# Fitting a minibinder to a cold shock domain

How do you cover exposed aromatic rings when they are surrounded by charges of both signs? The rings offer surface to pack against, but any polar group buried along with them gives up water and needs a new partner. That is the problem posed by this site on a cold shock domain-containing protein from Actinomycetota.

The target sequence, possibly one domain of the full protein: MQGKMLWFNEEKEHGFILTDEGERLYVHRDGFSPGEIPVGRCAHLAVQFEVVEENGERRASGVSAISKDPSPRARRRGASRAAS

The starting minibinder, 65 residues long: QNSFSKEEIRLIIEFSETVSDMIEHAKRRGKGGITKDIIEEAYDIIADDVDDPKLALRIVLAIIQ

Folding the sequences together gives this model.
Amino acid sequence: MQGKMLWFNEEKEHGFILTDEGERLYVHRDGFSPGEIPVGRCAHLAVQFEVVEENGERRASGVSAISKDPSPRARRRGASRAAS
Amino acid sequence: QNSFSKEEIRLIIEFSETVSDMIEHAKRRGKGGITKDIIEEAYDIIADDVDDPKLALRIVLAIIQ
Repeated sequence: MQGKMLWFNEEKEHGFILTDEGERLYVHRDGFSPGEIPVGRCAHLAVQFEVVEENGERRASGVSAISKDPSPRARRRGASRAAS
Repeated sequence: QNSFSKEEIRLIIEFSETVSDMIEHAKRRGKGGITKDIIEEAYDIIADDVDDPKLALRIVLAIIQ
């Protein structure tokens, strides 16, 4: 299944994915494939994953990026502005 | 007077679903309503995305009232 990251909270170790079908799907840090846990801003990052159910709750599993855009970013414009 | 630009309104709509996700997830864990923790989480997510602390705060306040 495919979708894109909506957000990931590093402190609480969870986030949500917008699936291609329009579902807002929960993901825990443990639901990411090794080395795929987001660091920093990940909104709109395209991902692939499987949906699993635990205790009647749907969540993403095996989450990994589909296309790594190498133009990341670096664009911490607000941070640079704040540093000045 | 007019307090929100078109861009601000778009962001409020976009992130209101994010806050709703946080509330629903917390409710499934036996919590309810908007808590300080959810407000801080929403602020952190929005501020990181827009990279503008003042804008992020305006958006959070607009959503939770």

All structures here are modeled, so every effect on binding is a prediction rather than a measurement.

The binder initially lays its first two helices across the target's strands, meeting target aromatics W7, F16 and Y26 and charged residues such as K12 and R24. Each variant makes substitutions in the binder, starting from the best design so far, and is compared with that design.

## T18W + D44Y

With T18W + D44Y, predicted affinity decreases sharply. Binder T18, on helix 1, rests against target W7, while D44, on helix 2, sits near the similarly charged target E11. The variant has no reliable bound structure. Crowding beside W7 may outweigh any relief from repulsion, though the substitutions cannot be judged separately.

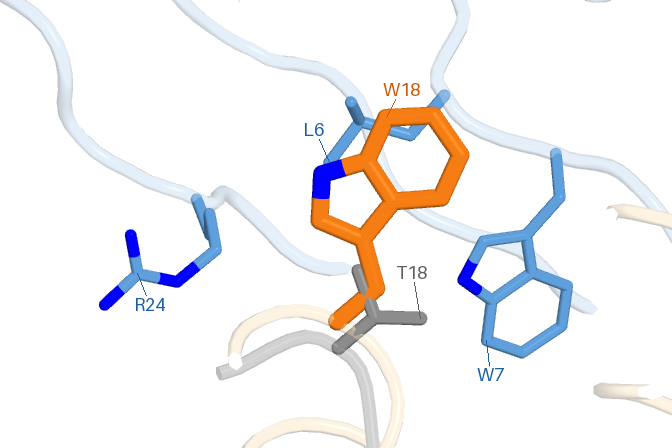
T18W beside target L6, W7 and R24, with the old side chain in gray, the new one in orange and target residues in blue. Dashes in these pictures mark polar contacts in a single prediction; a bond that most other predictions lack is treated as absent in the text.

## H25W

The predicted effect of H25W is negative. The original histidine, on helix 1, lies against target Y26. Tryptophan offers more aromatic surface, but the model can no longer place the binder with confidence, which suggests that the double ring fits poorly here.

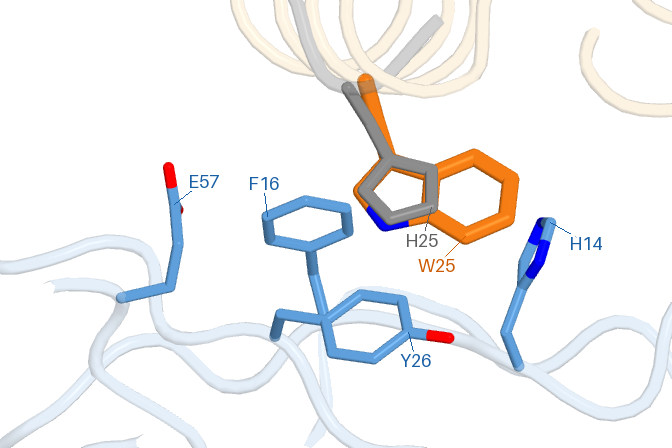
H25W with target H14, F16, Y26 and E57.

## H25Y

H25Y makes the design less likely to bind, by the model. Histidine's contact with target Y26 again gives way to an uncertain complex. Tyrosine and tryptophan are both larger than histidine, so size is a plausible shared problem.

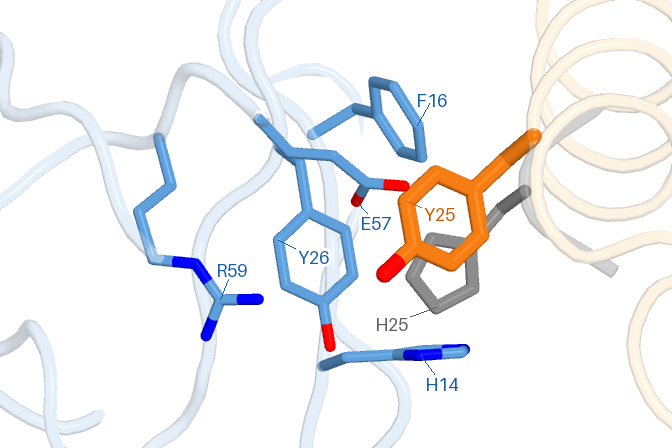
H25Y among target H14, F16, Y26, E57 and R59.

## D21P + I45Y

For D21P + I45Y, the predicted effect is strongly negative. Binder D21 touches target F16 and forms a salt bridge with target R24, while I45, on helix 2, covers target W7 and N9. Proline removes the charge and can distort helix 1, and tyrosine adds bulk. Either could explain why no convincing complex emerges.

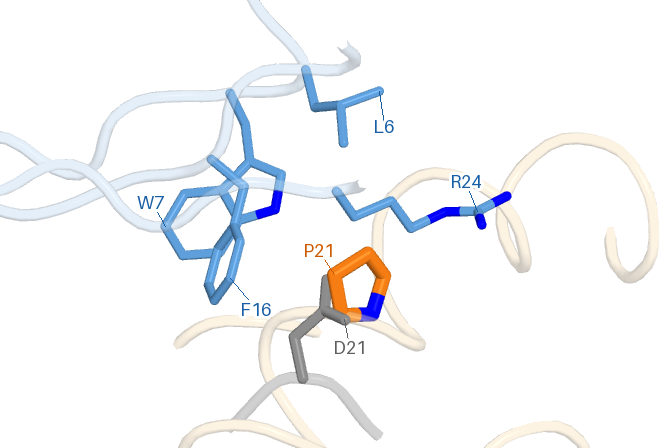
D21P near target L6, W7, F16 and R24.

## R29Y + D51Y

Predicted affinity decreases with R29Y + D51Y. Binder R29, on helix 1, makes a salt bridge with target E57 that neutral tyrosine cannot reproduce. That loss may contribute to the variant's uncertain placement. Binder D51 lies in a loop without a consistent target partner, but its replacement could matter too.

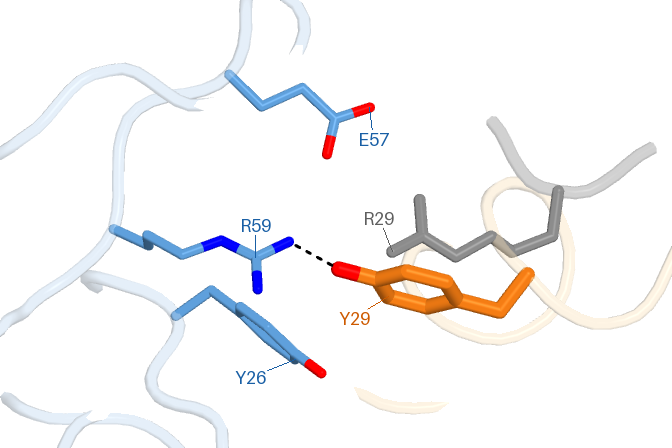
R29Y alongside target Y26, E57 and R59.

## E17D + D52Q

The E17D + D52Q variant is much less likely to bind, by the model. Binder E17, on helix 1, pairs with target R24, whereas loop residue D52 makes no lasting contact. Aspartate keeps the charge but has shorter reach and is less favorable in helices. Without a dependable structure for the variant, the cause remains open.

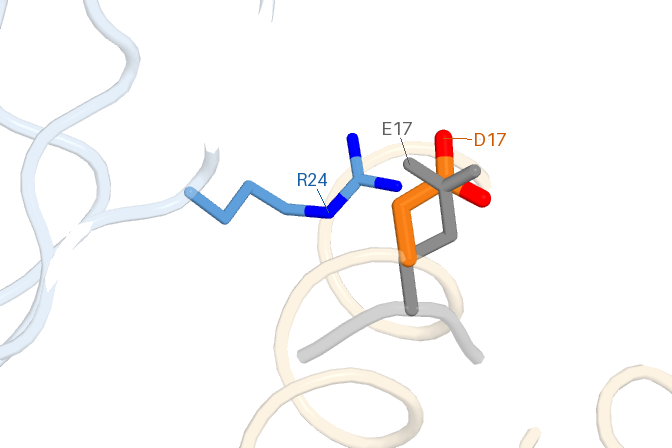
E17D next to target R24.

## D48I

D48I has a negative predicted effect. The aspartate, on helix 2, lies against target R41, and with isoleucine the binding arrangement becomes unclear. A purely hydrocarbon side chain may be a poorer neighbor for the positively charged arginine.

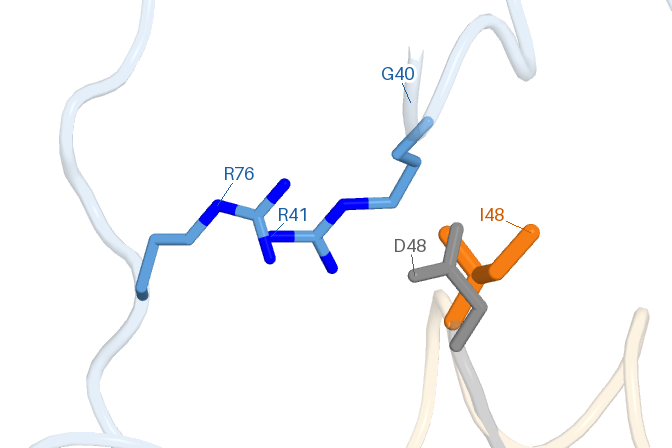
D48I with target G40, R41 and R76, the variant superimposed on the earlier design's pose.

## E41Y

With E41Y, predicted affinity decreases steeply. Binder E41, on helix 2, nestles among target W7, N9, K12 and H14, hydrogen bonding to N9 and H14. Tyrosine probably cannot reproduce the carboxylate's bonding in the same space, and the model finds no secure fit. The starting design remains the best design so far.

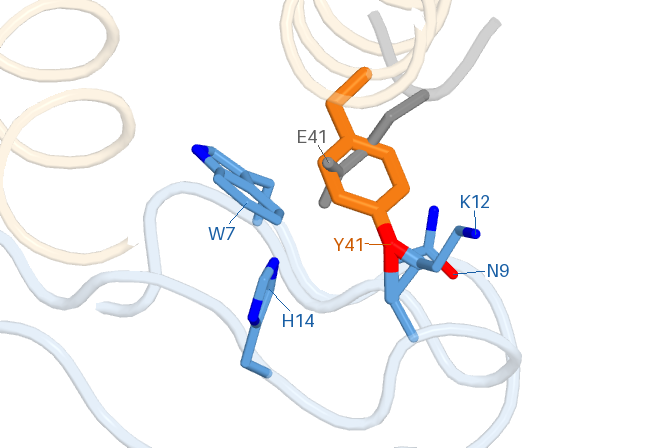
E41Y among target W7, N9, K12 and H14.

## T18N + D49E

The predicted effect of T18N + D49E is positive. Binder N18 keeps threonine's contact with target W7 and adds a hydrogen bond to target R24. On helix 2, D49 only grazes target R41 and A43, but the longer E49 settles against R41, a contact that binder D48 gives up. Better polar reach at either position could explain the gain, and both substitutions carry forward.

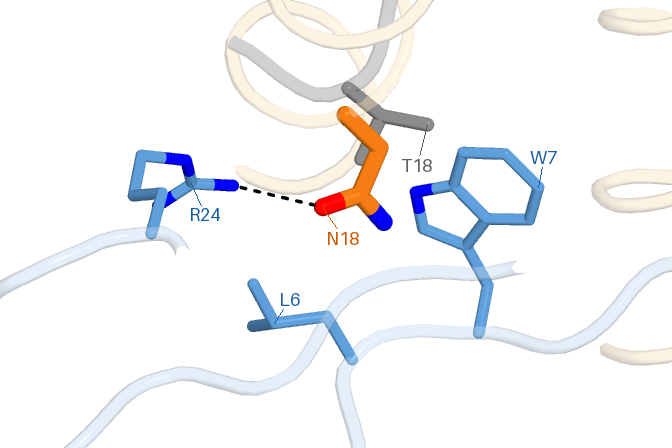
T18N beside target L6, W7 and R24.

## N18L + M22Q + R29G + D37W

Together, N18L + M22Q + R29G + D37W make binding far less likely, by the model. Leucine cannot make N18's hydrogen bond to target R24, glutamine puts a polar group where M22 meets target W7, and tryptophan removes D37's salt bridge to target K12. Binder R29 has no regular partner at this stage, but glycine may loosen helix 1. Any of these could account for the poorly defined complex.

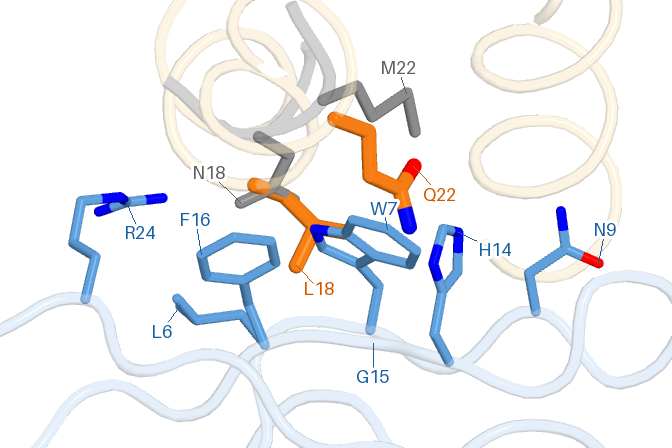
M22Q and N18L near target W7, F16, R24 and their neighbors, with the variant overlaid on the earlier design's pose.

## N18Y + I45V

Predicted affinity decreases greatly with N18Y + I45V. Both original residues touch target W7, and N18 also bonds to target R24. The variant puts a large ring at one position and trims the other, leaving no trustworthy bound structure. Disturbed packing around W7 is plausible, but this pair cannot show which substitution is responsible.

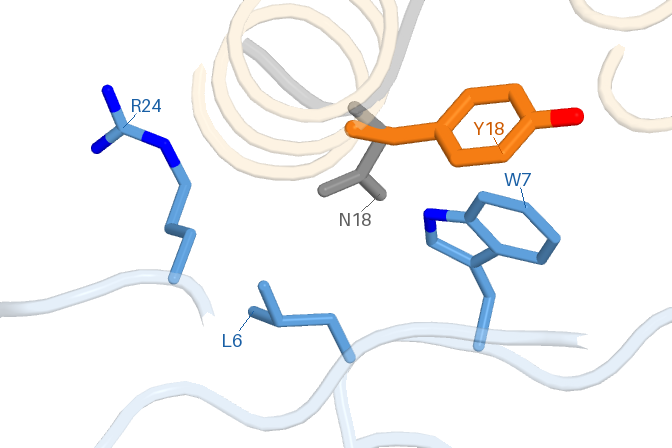
N18Y with target L6, W7 and R24.

## N18I + H25N

N18I + H25N has a strongly negative predicted effect. Isoleucine lacks the amide that bonds to target R24, while asparagine at binder position 25 offers less surface than the histidine, which now meets target F16 and Y26. The binder's uncertain placement may reflect lost hydrogen bonding, lost packing or both.

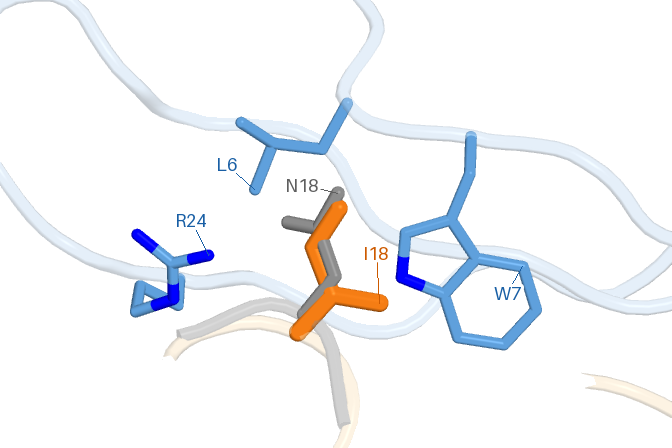
N18I near target L6, W7 and R24, with the variant aligned to the earlier design's pose.

## E17R + I45V

With E17R + I45V, predicted affinity increases. Binder position 17 gives up its salt bridge to target R24, which the new arginine only brushes. V45 touches target W7 and N9, where I45 had been reaching only W7. Elsewhere, binder D21 gains packing and a hydrogen bond with W7.

The helices may be settling more favorably around the tryptophan, although neither substitution can take sole credit. Both are kept. Since valine is tolerated here, N18Y becomes the likelier problem in the earlier N18Y + I45V pair.

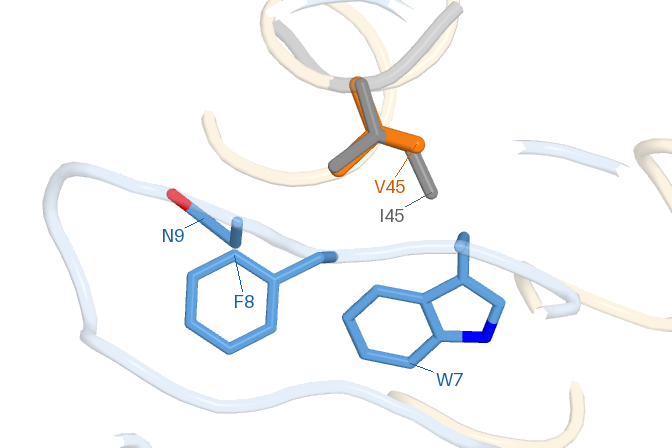
I45V beside target W7, F8 and N9, with the old binder superimposed on the new pose.

## N18Y + D48E

By the model, N18Y + D48E is far less likely to bind. Tyrosine again replaces the compact amide that touches target W7 and bonds to target R24. Binder D48 now sits near target E10, and glutamate preserves that pairing of like charges. No clear complex results, consistent with poor tolerance of bulk at position 18, though D48E may contribute.

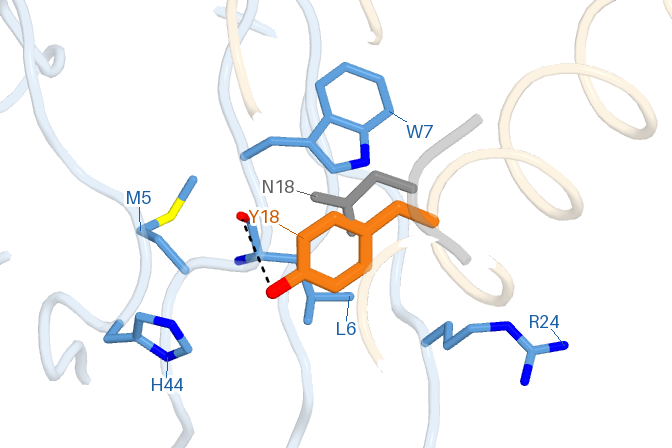
N18Y among target M5, L6, W7, R24 and H44.

## S16A + N18T

The predicted effect of S16A + N18T is strongly negative. Binder position 16, on helix 1, has no persistent target contact before or after. Threonine at 18 still meets target W7, but the hydrogen bond to target R24 disappears. Binder D21 also loses its hold on W7, and binder E14 loses a hydrogen bond to target H44. This suggests that N18 supports a wider network, although an indirect effect of S16A cannot be excluded.

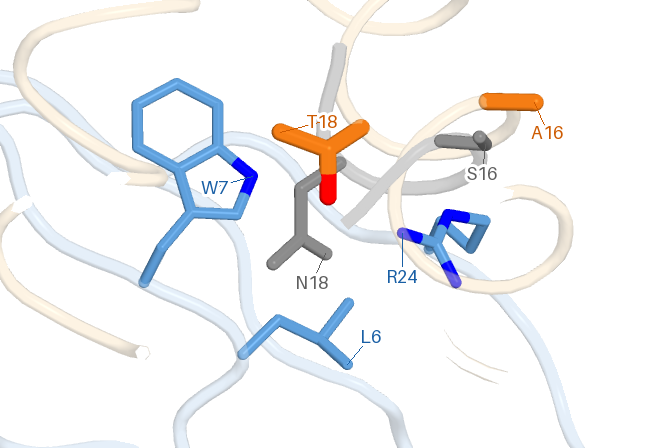
N18T and S16A with target L6, W7 and R24.

## I13K + R17P + E40K + A47L

I13K + R17P + E40K + A47L makes the design more likely to bind, by the model. On helix 2, E40 has no stable partner, but K40 forms a salt bridge with target E11. Binder positions 13 and 47 make no regular target contact in either form, and P17, like R17, only skims target R24.

The new charge pair is the most visible explanation, though removing a positive charge near R24 could also help. None of these substitutions is tested alone, and all four carry forward.

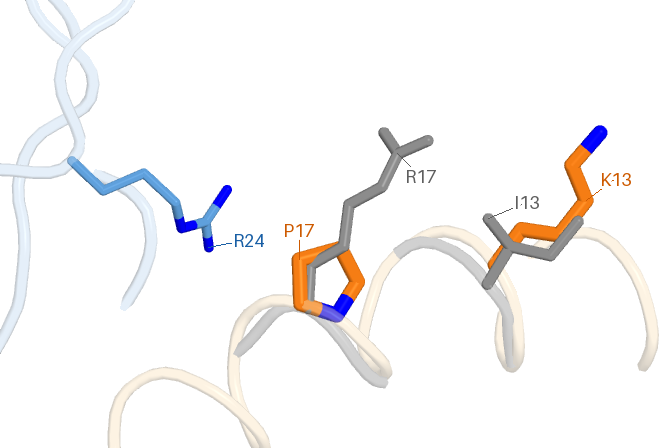
R17P and I13K, shown with target R24.

## E49W

Predicted affinity decreases sharply with E49W. Binder E49 lies against target R41 and A43 and hydrogen bonds to the target backbone at C42 and A43. Tryptophan touches target A43 and H44 but forfeits those bonds. Binder D48 picks up the R41 contact, while binder H25 loses touch with target F16. The ring's packing apparently cannot replace the carboxylate's grip on the backbone.

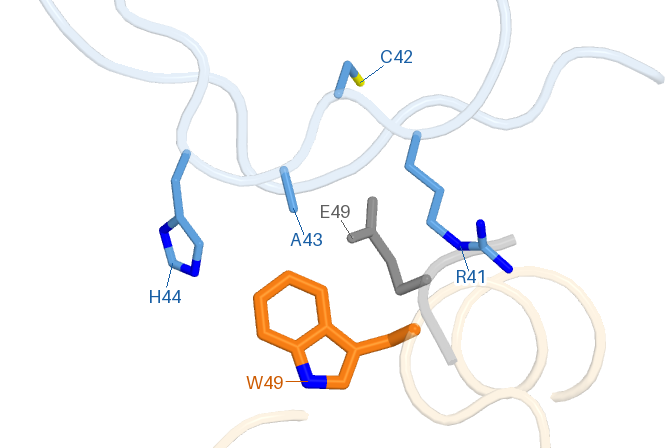
E49W alongside target R41, C42, A43 and H44.

## E41G + E49W

For E41G + E49W, the predicted effect is heavily negative. Besides sacrificing E49's backbone bonds, this variant removes the side chain that bonds to target N9 and H14 and rests on target W7 and K12. E49W alone still yields a defined complex and this pair does not, suggesting that E41 helps position the binder, or that glycine weakens helix 2.

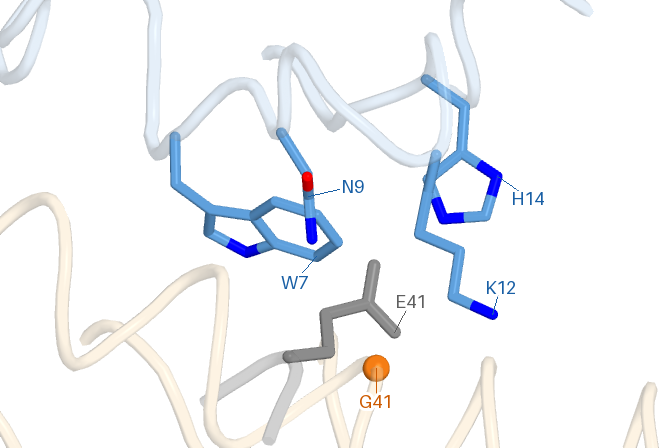
E41G with target W7, N9, K12 and H14.

## H25L

With H25L, predicted affinity increases. Histidine contacts target F16 and Y26, whereas leucine keeps Y26 and exchanges F16 for target H14. A moderately sized aliphatic side chain may fit these rings better than polar histidine or the bulkier tryptophan and tyrosine. The substitution is kept.

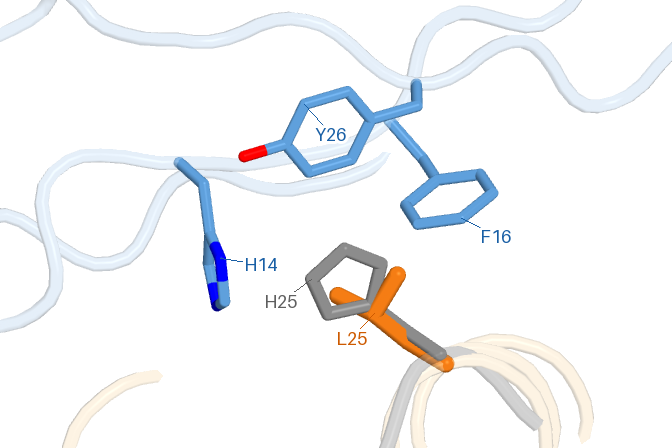
H25L beside target H14, F16 and Y26.

## The resulting design

The best design overall carries I13K + E17P + T18N + H25L + E40K + I45V + A47L + D49E relative to the start. Its predicted affinity is much higher, and its interface is modeled with confidence.

Its sequence: QNSFSKEEIRLIKEFSPNVSDMIELAKRRGKGGITKDIIKEAYDVILDEVDDPKLALRIVLAIIQ

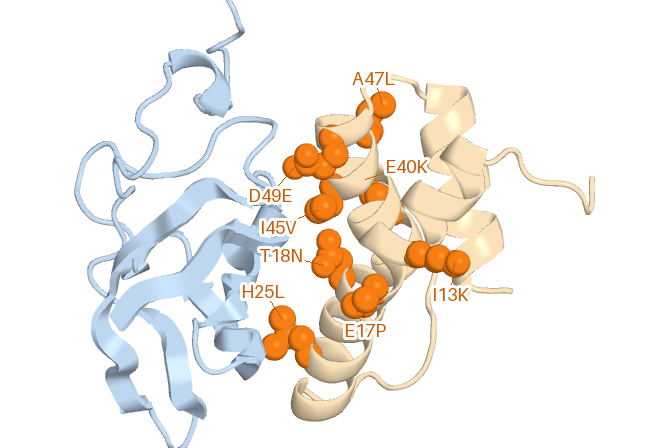
The whole final complex, with the target in pale blue, the binder in pale orange and side chains that differ from the start as orange spheres.

## What this target wants from a binder

The predictions favor surrounding target W7 with a mix of nonpolar packing and well-placed polar groups. Binder M22 and V45 supply the nonpolar surface. Compact N18 and acidic D21 touch the same ring while engaging target R24, and binder E41 links it to target N9 and H14.

Farther out, they favor a medium aliphatic side chain such as leucine at binder position 25, and glutamate at 49 to reach target R41 and the neighboring backbone. Binder E14 hydrogen bonds to target H44. Complementary charges complete the interface, with binder R29, D37 and K40 facing target E57, K12 and E11, respectively.

The main thing to avoid is answering this aromatic surface with large aromatics. Those tried alone at binder positions 25, 41 and 49 lower predicted affinity, as does isoleucine at 48. Every variant that replaces N18 also fares much worse, though always alongside other substitutions. Where a polar side chain both packs and hydrogen bonds, the predictions favor keeping it.